The starting design was a nanobody modelled against the ferredoxin subunit of a non-heme iron oxygenase from a Candidatus Heimdallarchaeota archaeon. Computation alone supplied the structures and judged whether each change strengthened, weakened or preserved binding. Both chains are numbered sequentially, without antibody numbering.

Target: MKEKILMSTLKLCSVSEIPDNDVKTFKIENKDIAVFKVEGKFYAIDRLCTHLKGNLAKGKLDGKTIKCPLHGSVFSLKTGELLRPPGTVAGWFKKAKNTHIYKTSVKDGLLYIEIKE

Starting design: QVQLVESGGGLVQAGGSLRLSCAASGSISSINNMGWYRQAPGKQREVVATSSTPRFTKYADSVKGRFTISRDNDKNTVDLQMNNLKPEDTADYYCRAIVWAGRNSFKSYWGQGTQVTVSS

A model of the two together, with the target as the first chain:
């Protein structure tokens, strides 16, 4: 039994189109993805925070972590793991979950993403 | 807008070969990825092989070594050479193009499908 029925590899952009410590967003079918460049490497995650859909592309980037600008959930860019929950009051009303990450690769100066559908 | 037309399906005995072809027309310069998918009766549609731009190819484990995807950029076609066919390869085969739709967006277009039946 195969767990990955639909898989696509897509060319996103030239690697130079994303400055270091910066982000670019993409819409792929029903997915909304933020791609961060940190120390020359690329990390792709769902753009909307799992808490209350804060825009992670507008969050605080610190090393390989991203802090949601809405209520302060912090996620690992490498694993998608929730490293810090939203602020105490907001976390009381709704818990944040790990975010989904997407595999990226670079070939001939071009950035690619793998999308499981 | 991209239109996709599949051809090459049919009935073949186990161990035989077929070559599927998919011709793309319309806004073909915006095509990012093309591939072949299949759906057997009562099952979910599954990936068979894909070819991204430039020349990244991927195959489902069940077809690796037997099927070969190829793109002809001059003819705007993607073909699937299917060798050593097995009854479990019986399915409707669909061509898919994933297309750059502007504003960092992508969309899929599908062909109508071509039936492959592998008899034992």
């Amino acid at each position: 039994m195969k767990e990955k029925i639909l898989m696509s590899t897509l060319k996103l952009c030239s690697v130079s189109e994303i400055p270091d410590n910066d982000v670019k967003t993409f819409k792929i079918e029903n997915k909304d993805i933020a791609v961060f460049k940190v120390e020359g490497k690329f990390y792709a995650i769902d753009r909307l925070c799992t808490h209350l859909k804060g825009n992670l592309a507008k969050g605080k980037l610190d090393g390989k972590t991203i802090k949601c600008p809405l209520h302060g959930s912090v996620f690992s860019l490498k694993t998608g793991e929730l490293l810090r929950p939203p602020g105490t009051v907001a976390g009381w009303f709704k818990k944040a979950k790990n975010t989904h990450i997407y595999k990226t690769s670079v070939k001939d100066g071009l950035l690619y993403i793998e999308i499981k559908e | 807008q991209v239109q996709l037309v599949e051809s090459g399906g049919g009935l073949v005995q186990a161990g035989g070969s077929l070559r599927l072809s998919c011709a793309a027309s319309g806004s073909i310069s915006s095509i990012n990825n093309m591939g072949w998918y299949r759906q057997a009766p009562g099952k979910q549609r599954e990936v068979v092989a894909t070819s991204s731009t430039p020349r990244f190819t991927k195959y489902a484990d069940s077809v690796k070594g037997r099927f070969t995807i190829s793109r002809d950029n001059d003819k705007n076609t993607v073909d699937l050479q299917m060798n050593n066919l097995k009854p479990e390869d019986t399915a409707d085969y669909y061509c898919r193009a994933i297309v750059w739709a502007g504003r960092n967006s992508f969309k899929s277009y599908w062909g109508q499908g071509t039936q492959v039946t592998v008899s034992s």

The binder's CDR3 ran alongside a target strand, pairing backbones with Lys27 and Glu29, while its Phe106 lay against the target's Leu10, Leu12 and Ile28. CDR1 hydrogen-bonded to the target backbone at Thr9 and Lys11, CDR2 reached the target's Lys107 and Tyr112, and the framework covered its Leu6.

When Arg55 to Glu in CDR2 and Ser105 to Thr in CDR3 were applied, predicted binding went up. Arg55 had lacked a steady partner, whereas Glu55 rested against the target's Lys107, plausibly a better charge match. Thr105 made fuller contact with the target's Lys27. Either change could have helped, and this mutant became the best design so far.

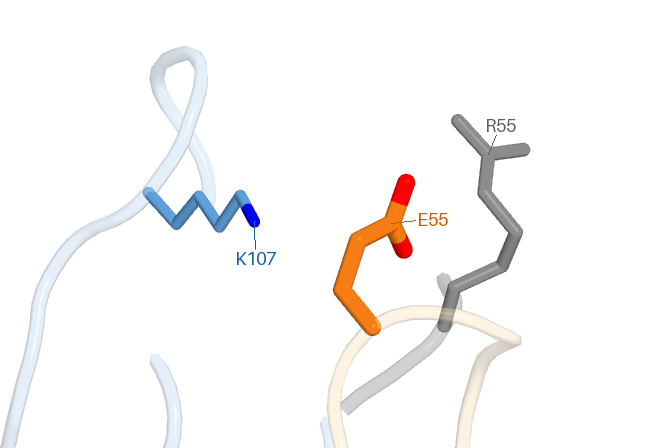
Arg55 to Glu beside the target's Lys107, with the old side chain gray, the new one orange and target residues blue. In every panel, a dashed line is a polar contact in that particular model; the text follows the consensus of the predictions, so the two can differ.

Thr50 to Lys with Phe56 to Ile, both in CDR2, left the binder predicted to hold about as tightly. The formerly marginal position 50 gained hydrogen bonds and a salt bridge to the target's Glu117, but Ile56 lost the ring's contacts with the target's Thr9, Lys107 and Tyr112. Gain and loss may have cancelled, and neither change was kept.

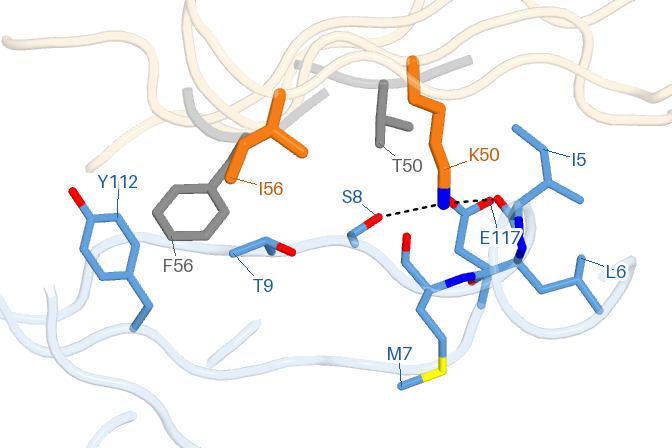
Thr50 to Lys and Phe56 to Ile, with target residues including Ser8, Tyr112 and Glu117.

Swapped into the best design so far, Arg96 to Ser and Ser108 to Val in CDR3 did not appreciably alter computed binding. The pose shifted, and salt bridges to the target's Glu29 and Glu117 vanished, while Val108 leaned on Glu29. Those bridges seemed dispensable here, but the mutant was set aside.

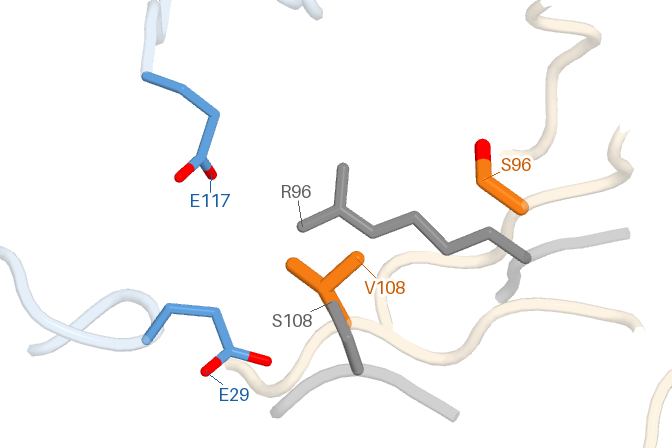
Arg96 to Ser and Ser108 to Val, with the target's Glu29 and Glu117.

The modelled grip of the CDR2 mutant carrying Glu55 to Val and Lys58 to Glu neither tightened nor loosened. Val55 touched the target's Tyr112 as well as Lys107, perhaps offsetting the placement of Glu58 near the target's like-charged Glu114. Both changes were dropped.

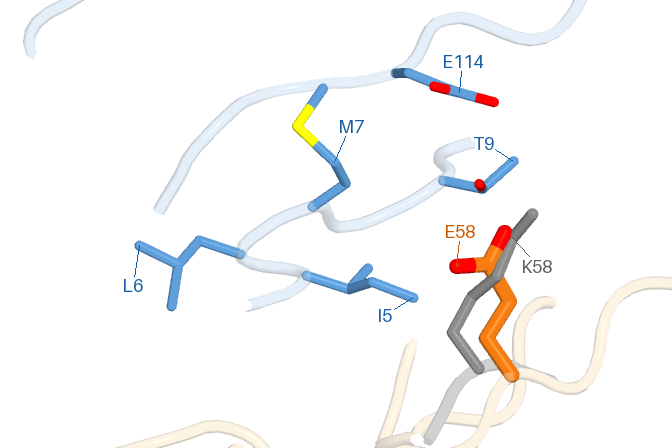
Lys58 to Glu, with target residues including Leu6 and Glu114.

With Thr53 to Val and Tyr59 to Trp in CDR2, predicted binding stayed flat. Before and after, these positions only grazed the target's Tyr112 and Leu6, respectively, so the greasier side chains apparently had little to bury. Neither was retained.

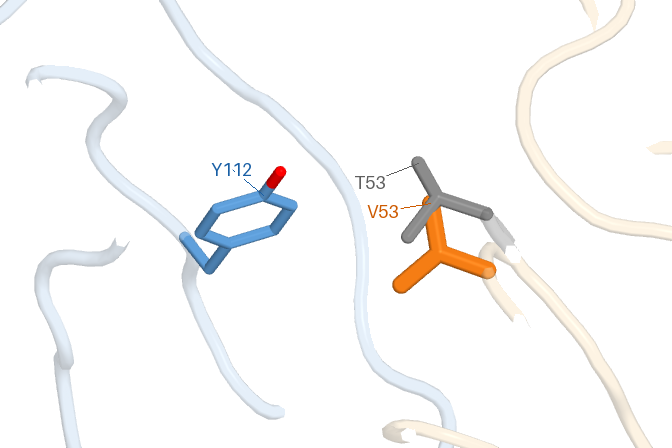
Thr53 to Val near the target's Tyr112.

Glu55 to Thr with Ile98 to Leu in CDR3 left the binder with a weaker predicted hold, and was discarded. Leu98 still met the target's Leu10, but Thr55 lost the target's Lys107. That loss may have mattered, as might the altered branching at 98.

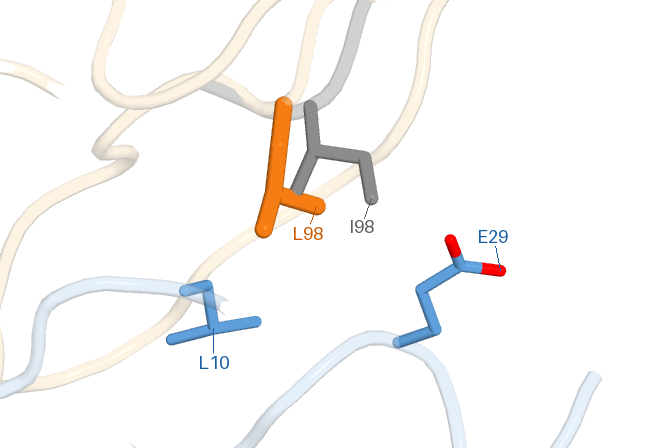
Ile98 to Leu, with the target's Leu10 and Glu29.

Introducing Glu55 to Asp and, in the binder's CDR3, Lys107 to His impaired computed binding. The shorter Asp55 hydrogen-bonded to the target's Lys107 through its backbone instead of resting against it, and the binder's Tyr37 lost the target's Glu117. His107 remained peripheral. Negative charge at 55 seemed insufficient by itself, and the pair was rejected.

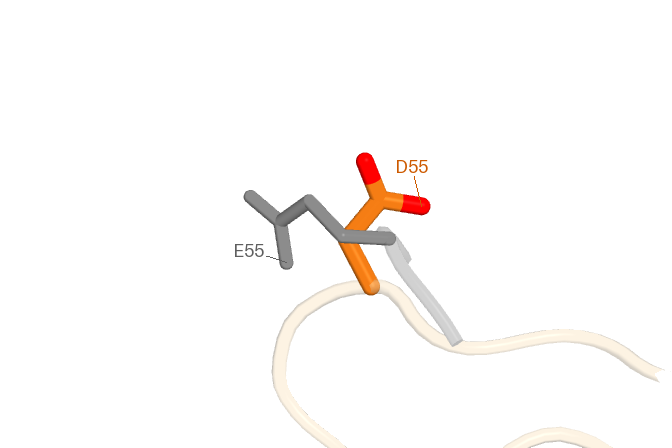
Glu55 to Asp, with the old binder laid onto the new pose and no target residue close enough to draw.

The predicted grip loosened with Asn32 to Gln in CDR1 and Ser108 to Asn. The longer Gln32 touched the target's Lys11 but no longer hydrogen-bonded to its backbone, and Asn108 kept only part of serine's hydrogen bonding to the target's Glu29. Polar groups probably needed the right reach, and neither change stayed.

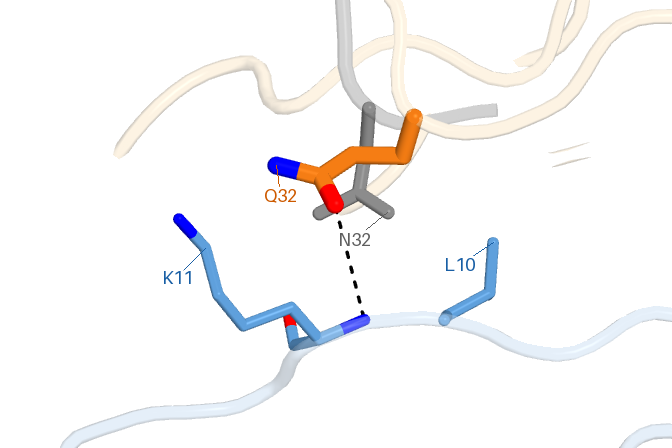
Asn32 to Gln, with the target's Leu10 and Lys11.

When CDR3 received Phe106 to Tyr and Ser108 to Ala, computed binding held level. Tyr106 preserved the strand pairing and contact with the target's Ile28, while adding hydrogen bonds to the target backbone at Lys11 and Leu12. Ala108 traded hydrogen bonds to the target's Glu29 for simple contact. The mutant was not adopted.

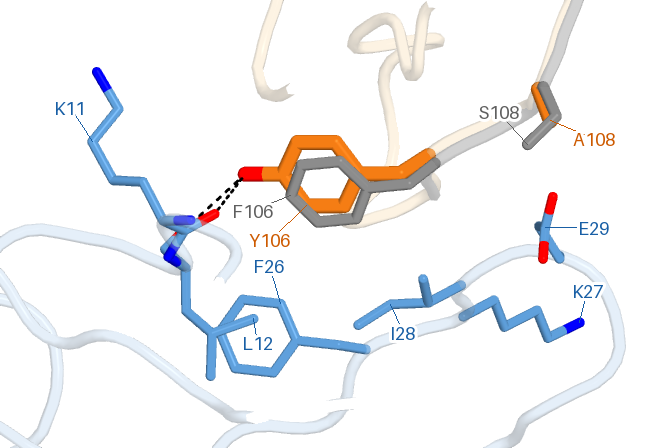
Phe106 to Tyr and Ser108 to Ala, with target residues including Leu12, Ile28 and Glu29.

Phe56 to Tyr with Arg96 to Tyr was predicted to bind less tightly, and was dropped. Tyr56 kept its predecessor's partners, but Tyr96 lost the salt bridges to the target's Glu29 and Glu117. Since a mutant with serine there had coped without them, the ring's bulk, or the new hydroxyl at 56, may have been responsible.

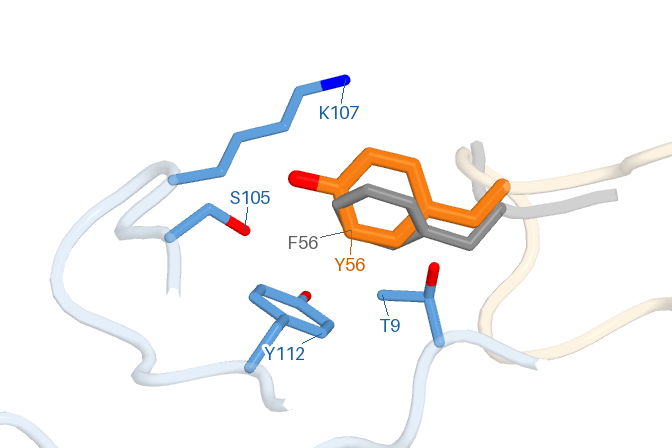
Phe56 to Tyr, with target residues including Thr9, Lys107 and Tyr112.

Placed in the best design so far, Asn32 to Leu and Thr50 to Ser impaired modelled binding. Leucine could not hydrogen-bond to the target's Lys11 backbone, and the binder's Asn33 also lost its bond to the target's Thr9. Ser50 stayed marginal. Weakened CDR1 anchoring was the likely cause, and both changes were abandoned.

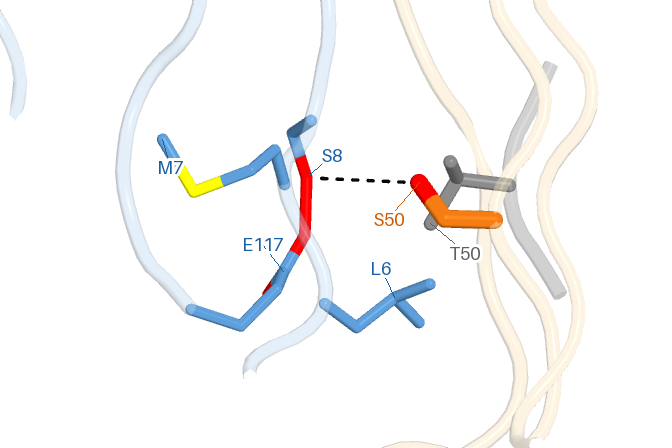
Thr50 to Ser, with the target's Leu6, Met7, Ser8 and Glu117.

The predicted grip of the Thr105 to Ser and Phe106 to Glu mutant loosened drastically, and it could not be placed reliably on the target. Serine had served at 105 initially, so suspicion fell on replacing the ring with a charge beside the target's hydrophobic Leu12 and Ile28. It went no further.

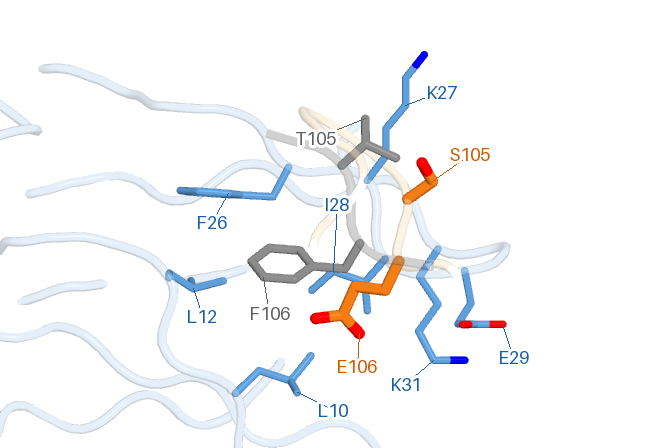
Thr105 to Ser and Phe106 to Glu, laid onto the earlier pose, with target residues including Leu12 and Ile28.

With Thr105 to Trp and the binder's Lys107 to His, predicted binding stayed flat. Trp105 lay against the target's Lys27 as threonine had, and position 107 still only brushed the target's Glu29. There seemed to be room for bulk but no reward, so neither was kept.

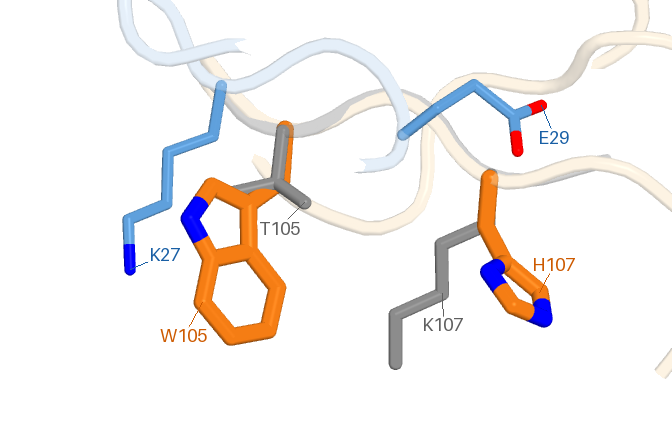
Thr105 to Trp and Lys107 to His, with the target's Lys27 and Glu29.

Thr50 to Ile with Ser108 to Asp left the binder with a looser computed hold, and was rejected. Ile50 gained contact with the target's Ser8 and Glu117, but Asp108 lost the hydrogen bonds to the target's Glu29, plausibly through repulsion between the acids.

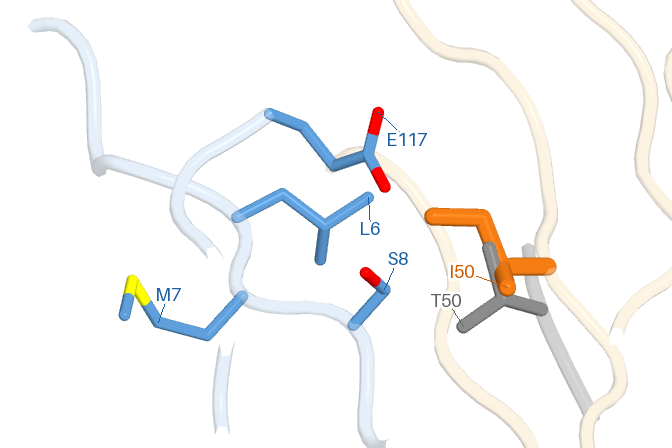
Thr50 to Ile, with target residues including Ser8 and Glu117.

Swapped into CDR2, Ser52 to Leu and Pro54 to Ala greatly boosted predicted binding. Ser52 had hydrogen-bonded to the target's Thr9 backbone, whereas Leu52 nestled against the target's Thr9, Leu10 and Tyr112. Burying this largely nonpolar patch probably helped, though Ala54, which like the proline had no steady partner, might have relaxed the loop. This became the best design so far.

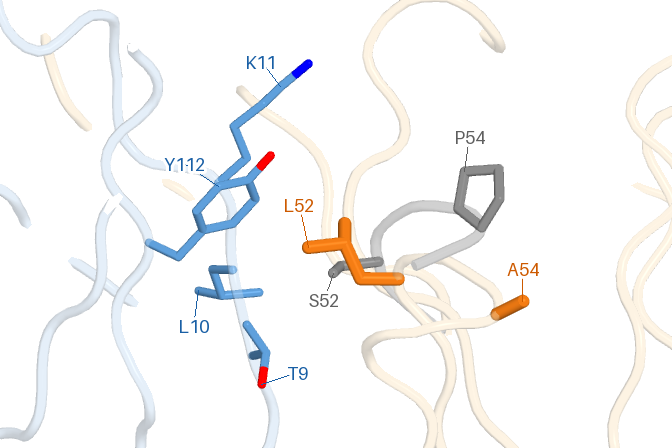
Ser52 to Leu and Pro54 to Ala, with the target's Thr9, Leu10, Lys11 and Tyr112.

The modelled grip tightened with Asn104 to Gly and Ser108 to Ala in CDR3. Gly104 gave up contacts with the target's Thr25 and Phe26 but kept the backbone pairing with Lys27, while Ala108 and the binder's Ile98 settled against the target's Glu29. The contacts did not clearly explain the gain, though glycine may have eased backbone strain. Both changes were carried forward.

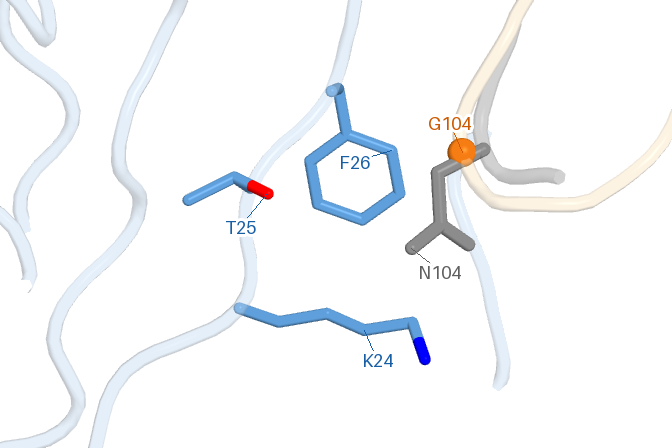
Asn104 to Gly, with the target's Lys24, Thr25 and Phe26.

That mutant was the best overall, with a confidently modelled interface and far stronger predicted binding than the start. It carried Leu52, Ala54, Glu55, Gly104, Thr105 and Ala108.

Final design: QVQLVESGGGLVQAGGSLRLSCAASGSISSINNMGWYRQAPGKQREVVATSLTAEFTKYADSVKGRFTISRDNDKNTVDLQMNNLKPEDTADYYCRAIVWAGRGTFKAYWGQGTQVTVSS

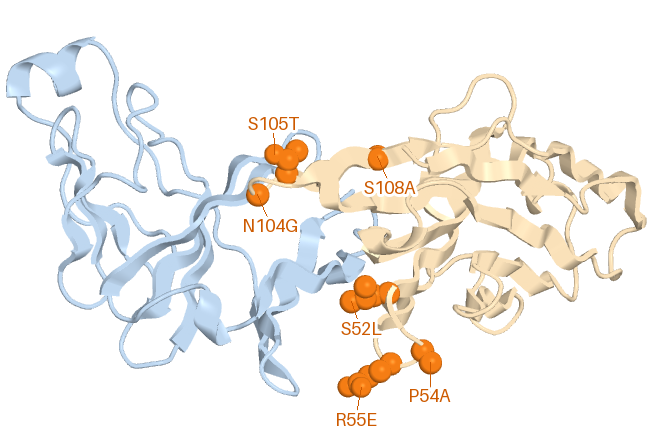
The final complex, with the target pale blue, the binder pale orange and side chains differing from the start as orange spheres.

Although changes were only tested in pairs, the predictions favored a CDR3 that paired backbones with the target's Lys27 and Glu29, with glycine at 104, an aromatic ring at 106 and a small, uncharged residue at 108. They favored binder Leu52 over the target's Thr9, Leu10 and Tyr112, alongside Ala54, with Glu55 reaching the target's Lys107 and Asn32 and Asn33 bonding to the target backbone. They argued against acids at binder positions 106 and 108, against replacing Asn32 and, more tentatively, against a bulky ring at 96.